Student: What is the target?

Tutor: XerD from Anaerostipes hadrus, a site-specific DNA recombinase, possibly just one domain of it.

Student: The target sequence is: MDECKNLYSPDGIRSYTTNIIIGLLWSTGMRPSEPVNLLNEDVDFKNNTLHIRKTKFSKERYIPIHKSVTEQLCSYHQWIEEKLGLKSSKDPFFYTTGGQKID

The starting 68-residue minibinder is: MPNLEFSDEMKKRFPKVVRQTKRLLKELGKGEPLPLHSVEVDKDGKEFDIVYYDLNGNLRRKHVKVEN

This is the structural model for those sequences.
Amino acid sequence: MDECKNLYSPDGIRSYTTNIIIGLLWSTGMRPSEPVNLLNEDVDFKNNTLHIRKTKFSKERYIPIHKSVTEQLCSYHQWIEEKLGLKSSKDPFFYTTGGQKID
Amino acid sequence: MPNLEFSDEMKKRFPKVVRQTKRLLKELGKGEPLPLHSVEVDKDGKEFDIVYYDLNGNLRRKHVKVEN
């Protein structure tokens, strides 16, 4: 994890995003492709849940998360809006260098 | 461990799934709701899986039909 803090990240976005995603994968068992496709509306800060929208297998998942994870996601989102401007419910949750959608 | 909470979207779209999940987790825990890992809703919305931790902490899955 400490080596992730040393990633080249001139605006700090890729570094922060990477740190949050790694923690999310560890705590929830999500597939690596699932965080990159999250939209802001898929994160329920009030009820501490993630919504994984339909995949090619046509199932949806709802994953409860710990309050501490929700707090980290909330802080990240607020930081993103400070850096990149306000986002809508349909915008990506996670970003990379230059404010591009992470892939 | 996550609390037994459901998103506002899930409560709106799948109220019966929410209600049945709460009931099943409490029944399986013999009065204390077992911790929920996730809920997976089938494409037609008529069936779902609950994924939960049993009394020994082992991950379990139960397939459920939505009630009429």

Where does it sit?

Tutor: Along the target strand containing Y62 and across neighboring loops. All structures and outcomes here are computed, with no experimental confirmation.

Student: Binder loop residue K43 rests against target S58. Does K43Q improve, impair or maintain binding?

Tutor: It likely impairs it severely, leaving no reliable pose. Losing the positive charge may matter, though that contact hardly explains it.

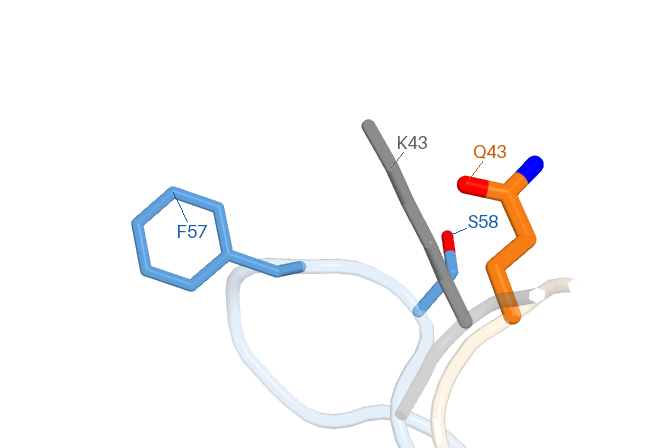
K43Q near target F57 and S58, with old side chains gray, new ones orange and target residues blue. Throughout, dashed lines are the polar contacts of just the one model drawn; the discussion ignores those that don't recur across predictions.

Student: Binder F14 touches target Y62, and V39 pairs backbones with it. Should F14Y/V39K be avoided?

Tutor: Yes, predicted binding collapses and placement becomes uncertain. Either added polar group could disturb the packing around Y62.

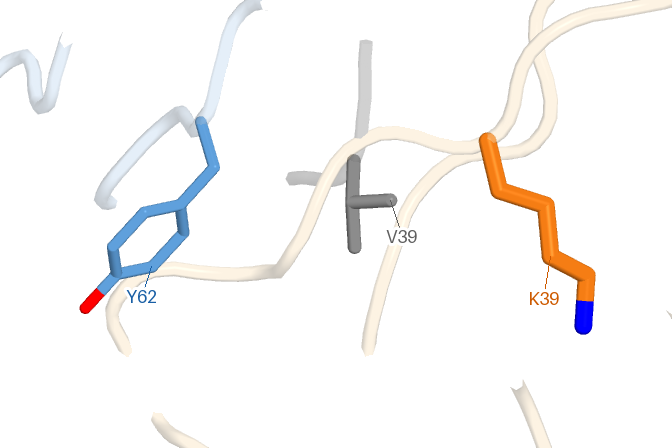
V39K overlaid on the earlier pose, beside target Y62.

Student: In the binder's first helix, E9 hydrogen-bonds to target H51, while R13 engages target E60 and Y62. Is E9Y/R13I stronger or weaker?

Tutor: Far weaker in the prediction, with no dependable pose. Isoleucine cannot make arginine's salt bridge or hydrogen bond, but tyrosine may also contribute.

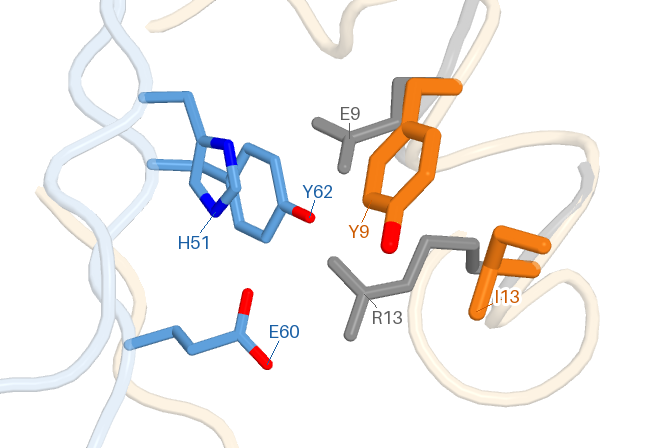
E9Y/R13I overlaid on the earlier pose, near target H51, E60 and Y62.

Student: Besides bonding to H51, binder E9 lies near the like charge of target E60. How would you estimate E9D?

Tutor: It likely improves binding greatly, and becomes the working design. D9 trades H51 for packing and a hydrogen bond with target Y62, and binder F14 gains contact with E60. The like charge remains nearby, so shorter reach probably explains the gain.

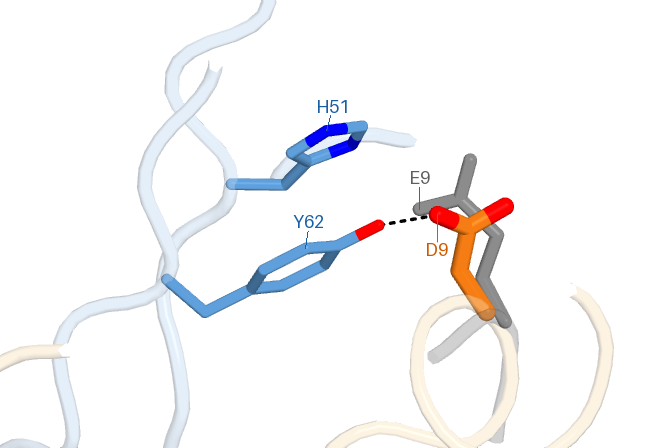
E9D with target H51 and Y62.

Student: Binder M10, in that helix, leans on target Y62. Should we avoid M10F?

Tutor: Yes, expected binding plummets. The binder sits differently, with F10 against target P64. A rigid ring may not fit where flexible methionine does.

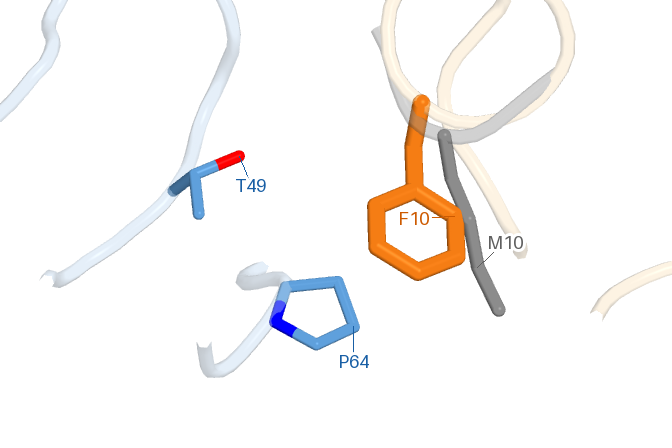
M10F near target T49 and P64, with the old binder overlaid on the new pose.

Student: Binder D8 bonds with target D44, K46 and N47, and strand residue S38 touches target I63. Is D8Y/S38I stronger or weaker?

Tutor: Much weaker, as modelled. Y8 keeps only the backbone bond to D44. I38 adds target R61, but binder H37 loses its bond to target T28. Either larger side chain could be responsible.

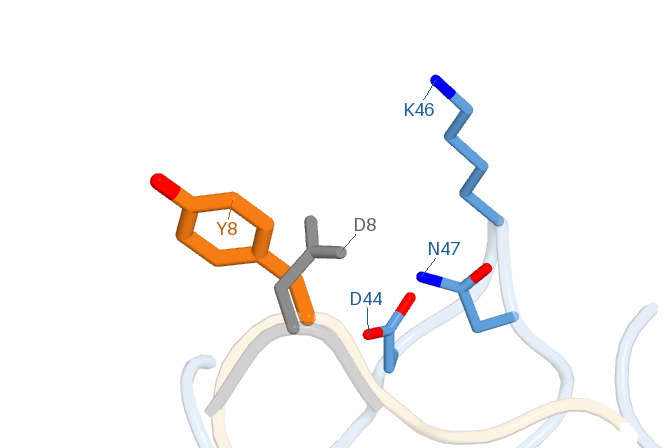
D8Y with target D44, K46 and N47.

Student: Binder loop residue F6 only grazes target N47 and T49. What is your estimate for F6M?

Tutor: It likely impairs binding. M6 brushes just N47. Such faint contacts explain little; perhaps the ring supports the binder's own loop.

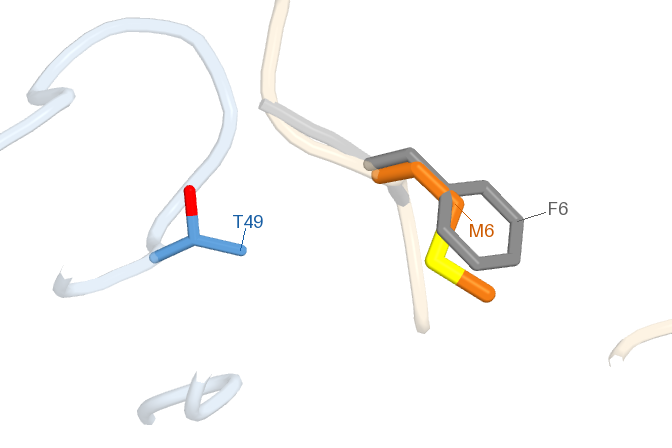
F6M beside target T49.

Student: Binder L36 sits against target P64, just before V39's strand pairing. Is L36F/V39F one to avoid?

Tutor: Yes, computed binding falls sharply. The pose shifts, F36 finds no stable partner, and F39 leaves Y62 for P64. The added bulk probably displaces the strand.

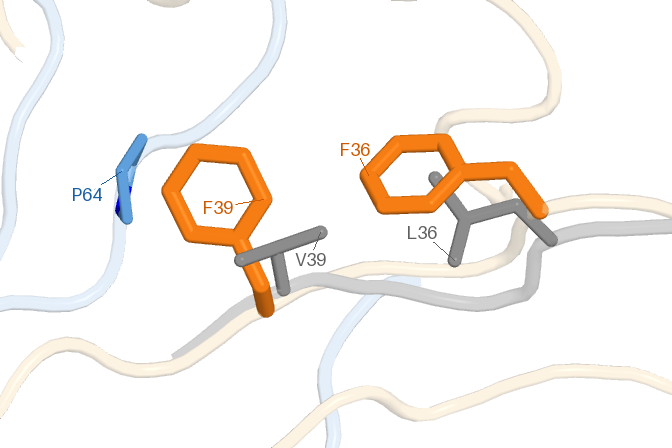
L36F/V39F near target P64, with the old binder overlaid on the new pose.

Student: Is L36E, at that same P64 contact, stronger or weaker?

Tutor: Predicted to be far weaker, without a convincing pose. A carboxylate is presumably a poor partner for proline's nonpolar ring.

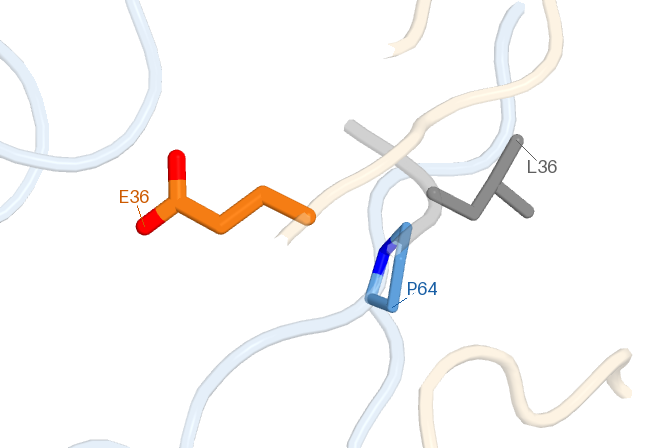
L36E overlaid on the earlier pose, beside target P64.

Student: Binder loop residue S7 touches target D44 and T49, and strand residue E40 touches target K59 and R61. Does S7H/E40Q help, hurt or change nothing?

Tutor: It likely helps, and both mutations join the working design. H7 hydrogen-bonds to target D42's backbone, makes a backbone bond with T49, and extends its packing to L50, H51 and Y62. Q40 keeps the same neighbors. Histidine seems to fill space that serine leaves, though this pair cannot apportion credit.

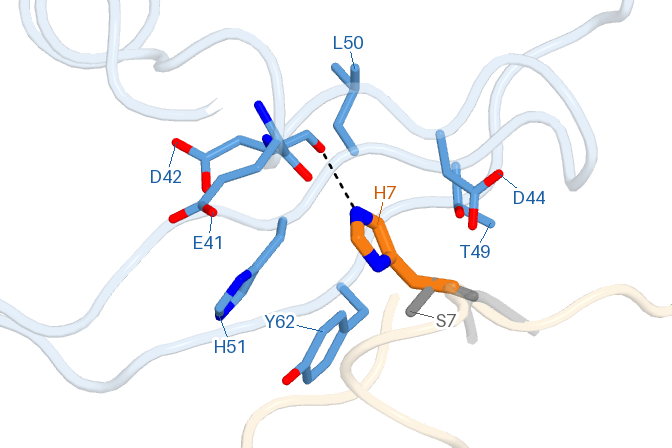
S7H among target D42, D44, T49, L50, H51 and Y62.

Student: Binder loop residue E5 touches target N47 and hydrogen-bonds to N48, while L36 meets target P64. Should E5D/L36I be avoided?

Tutor: Yes, predicted binding drops steeply. D5 loses the N48 bond, perhaps being too short. I36 still touches P64, but its different branching could also matter.

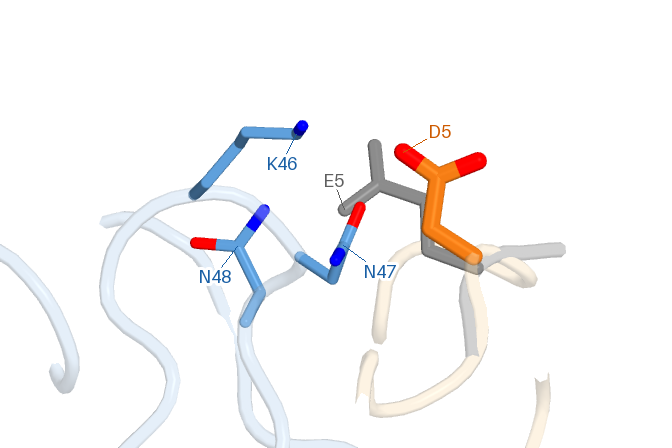
E5D with target K46, N47 and N48.

Student: Binder R13 forms a salt bridge with target E60 and a hydrogen bond with Y62. Is R13D stronger or weaker?

Tutor: Far weaker by prediction, with no settled pose. Like isoleucine, aspartate cannot form that bridge, and it probably repels E60 too.

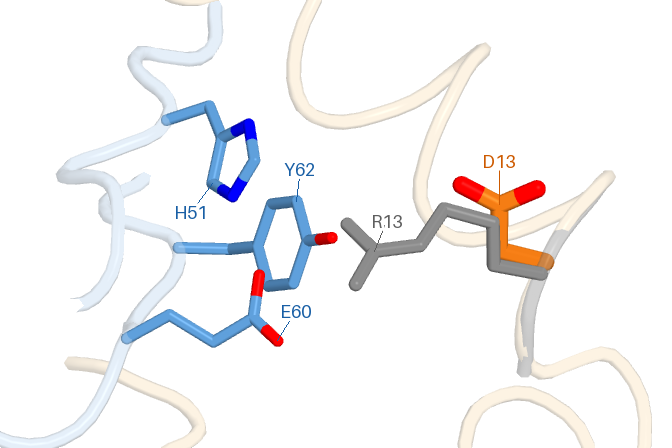
R13D overlaid on the earlier pose, near target H51, E60 and Y62.

Student: Binder E5 bonds to target N48, and V39 pairs with target Y62. How would you estimate E5N/V39F?

Tutor: It likely impairs binding badly. N5 misses N48. F39 keeps the pairing and packs against Y62, while binder F14 and V41 lose their packing there. Crowding and the missing bond are both plausible causes.

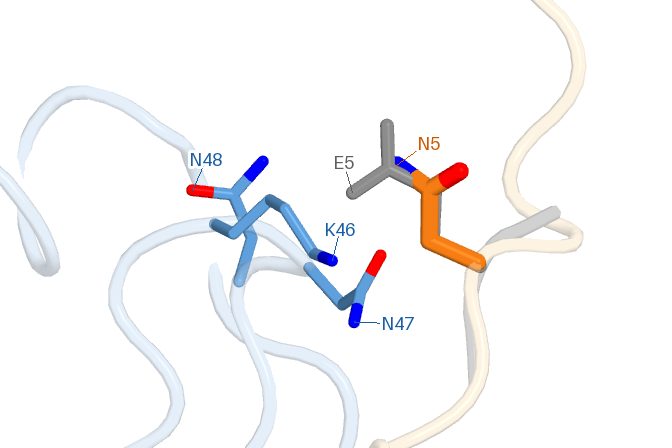
E5N with target K46, N47 and N48.

Student: Binder F14, just past the first helix, covers target E60 and Y62. Should we avoid F14M?

Tutor: Yes, modelled binding drops. M14 retains only Y62, and binder V41 loses its packing there. The broad ring seems to organize this cluster.

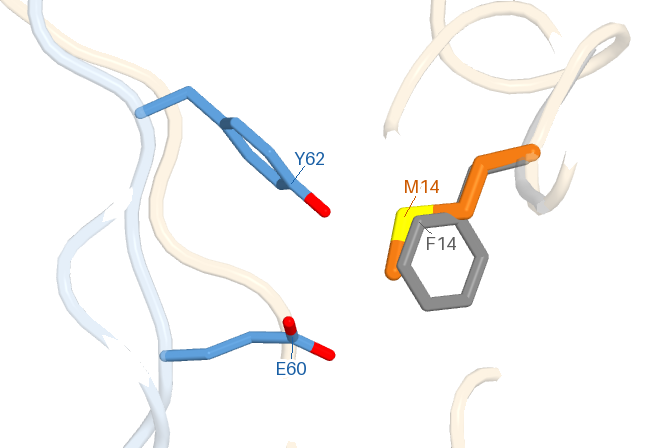
F14M with target E60 and Y62.

Student: Binder H7 nestles between target D42, T49 and H51, and D9 bonds to target Y62. Is H7S/D9E stronger or weaker?

Tutor: Much weaker in the prediction, and the placement is unreliable. Undoing both substitutions presumably sacrifices their contacts together.

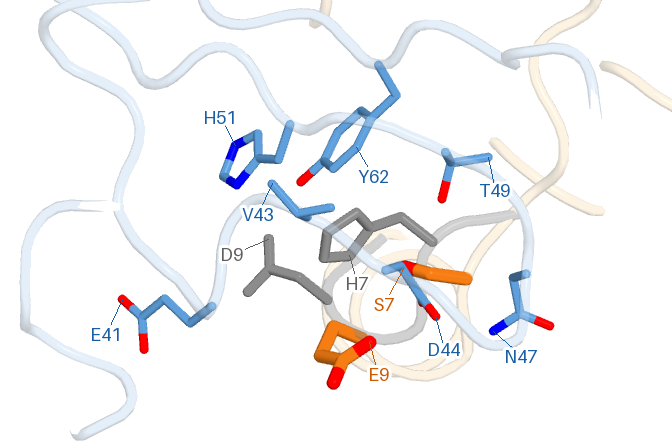
H7S/D9E overlaid on the earlier pose, near target D44, T49, H51 and Y62.

Student: Binder helix residue K11 skims target N47, and V39 pairs with target Y62. What is your estimate for K11E/V39M?

Tutor: It likely impairs binding heavily. The binder adopts another pose, with E11 lacking a lasting contact and M39 on target P64. Either the charge reversal or the longer strand residue might unseat it.

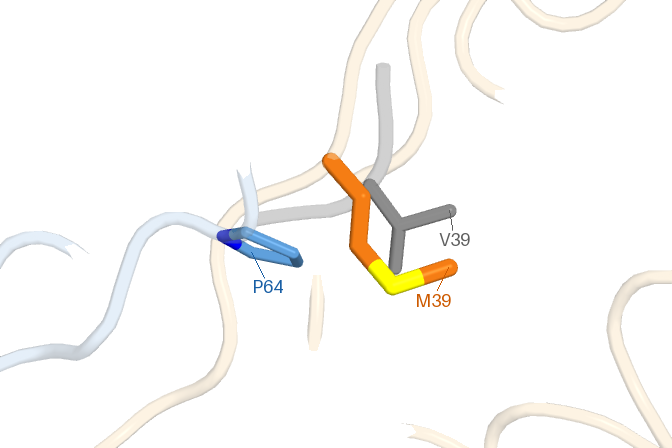
V39M near target P64, with the old binder overlaid on the new pose.

Student: Binder D8 has a salt bridge to target K46, a hydrogen bond to N47 and a backbone bond to the like-charged D44. Should D8N be avoided?

Tutor: Not necessarily; it is predicted to be neutral, and the working design keeps D8. N8 retains only the backbone bond, so relief from repulsion may offset the losses. Y8 lost the same bonds, suggesting that its bulk or S38I caused that earlier drop.

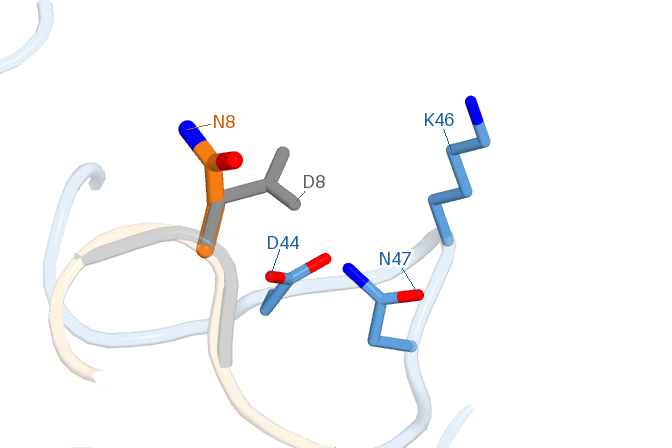
D8N with target D44, K46 and N47.

Student: Binder H7 reaches from target D42 across to Y62. Is H7S alone stronger or weaker?

Tutor: Weaker, as computed. S7 touches only target D44 and T49, and binder F6 loses its backbone bond to target N47. With Q40 unchanged, this supports histidine's own contribution. The larger fall with H7S/D9E also points to D9's value.

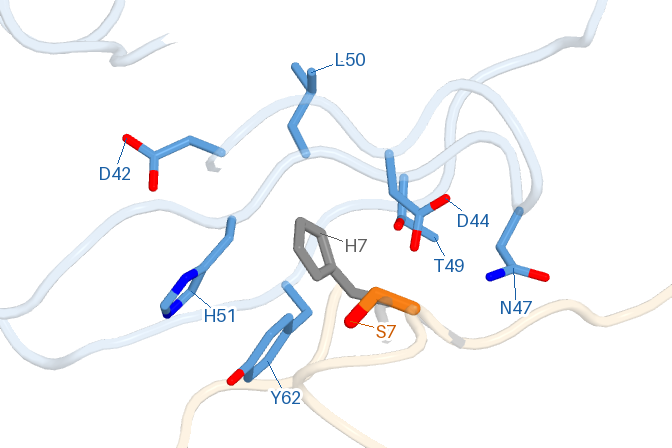
H7S among target D42, D44, T49, L50, H51 and Y62.

Student: Binder F14 lies against target E60 and Y62, and L36 against target P64. Does F14Q/L36H improve, impair or maintain binding?

Tutor: It likely impairs it drastically, and no trustworthy pose emerges. Both nonpolar contacts become more polar, so either could be the cause.

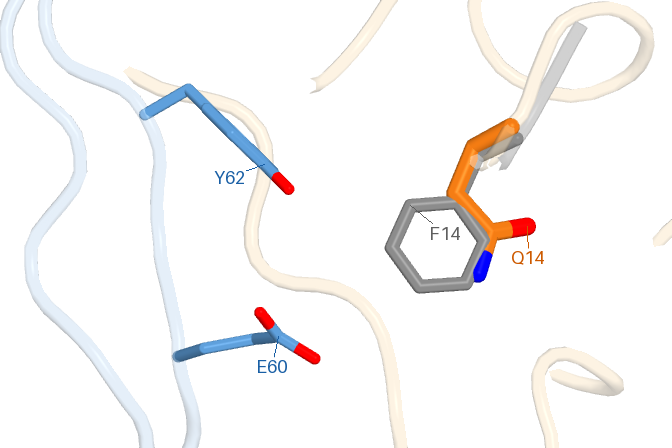
F14Q overlaid on the earlier pose, near target E60 and Y62.

Student: Which design is best overall?

Tutor: S7H/E9D/E40Q, with a confidently modelled interface and far better predicted binding than the start. Its sequence is: MPNLEFHDDMKKRFPKVVRQTKRLLKELGKGEPLPLHSVQVDKDGKEFDIVYYDLNGNLRRKHVKVEN

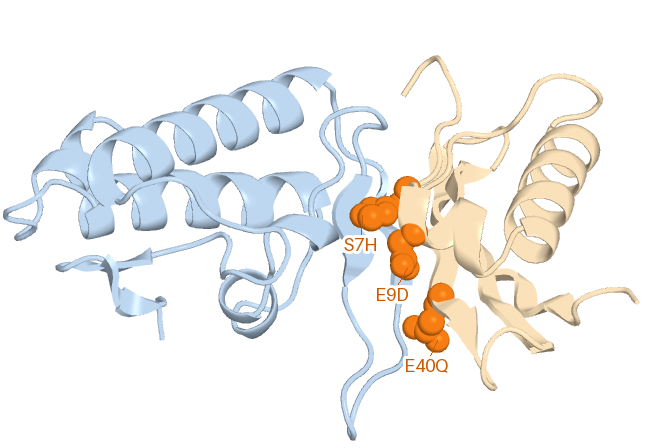
The final complex, with the target pale blue, the binder pale orange and the side chains that differ from the start as orange spheres.

Student: What does this target want from a binder?

Tutor: The predictions favor a binder built around target Y62 and E60. Binder V39 and V41 pair backbones with them, flexible M10 and aromatic F14 supply packing, short D9 bonds to Y62, and positive R13 bridges to E60. Histidine at binder position 7 fills the space near target D42, T49 and H51, and nonpolar L36 suits target P64.

They also favor keeping binder F6 and K43, for less clear reasons, while position 8 accepts aspartate or asparagine. They argue against a ring at 10, losing the ring at 14, and negative charge at 13 or 36. Shortening E5 and enlarging V39 also look risky, though those changes only appear alongside other mutations.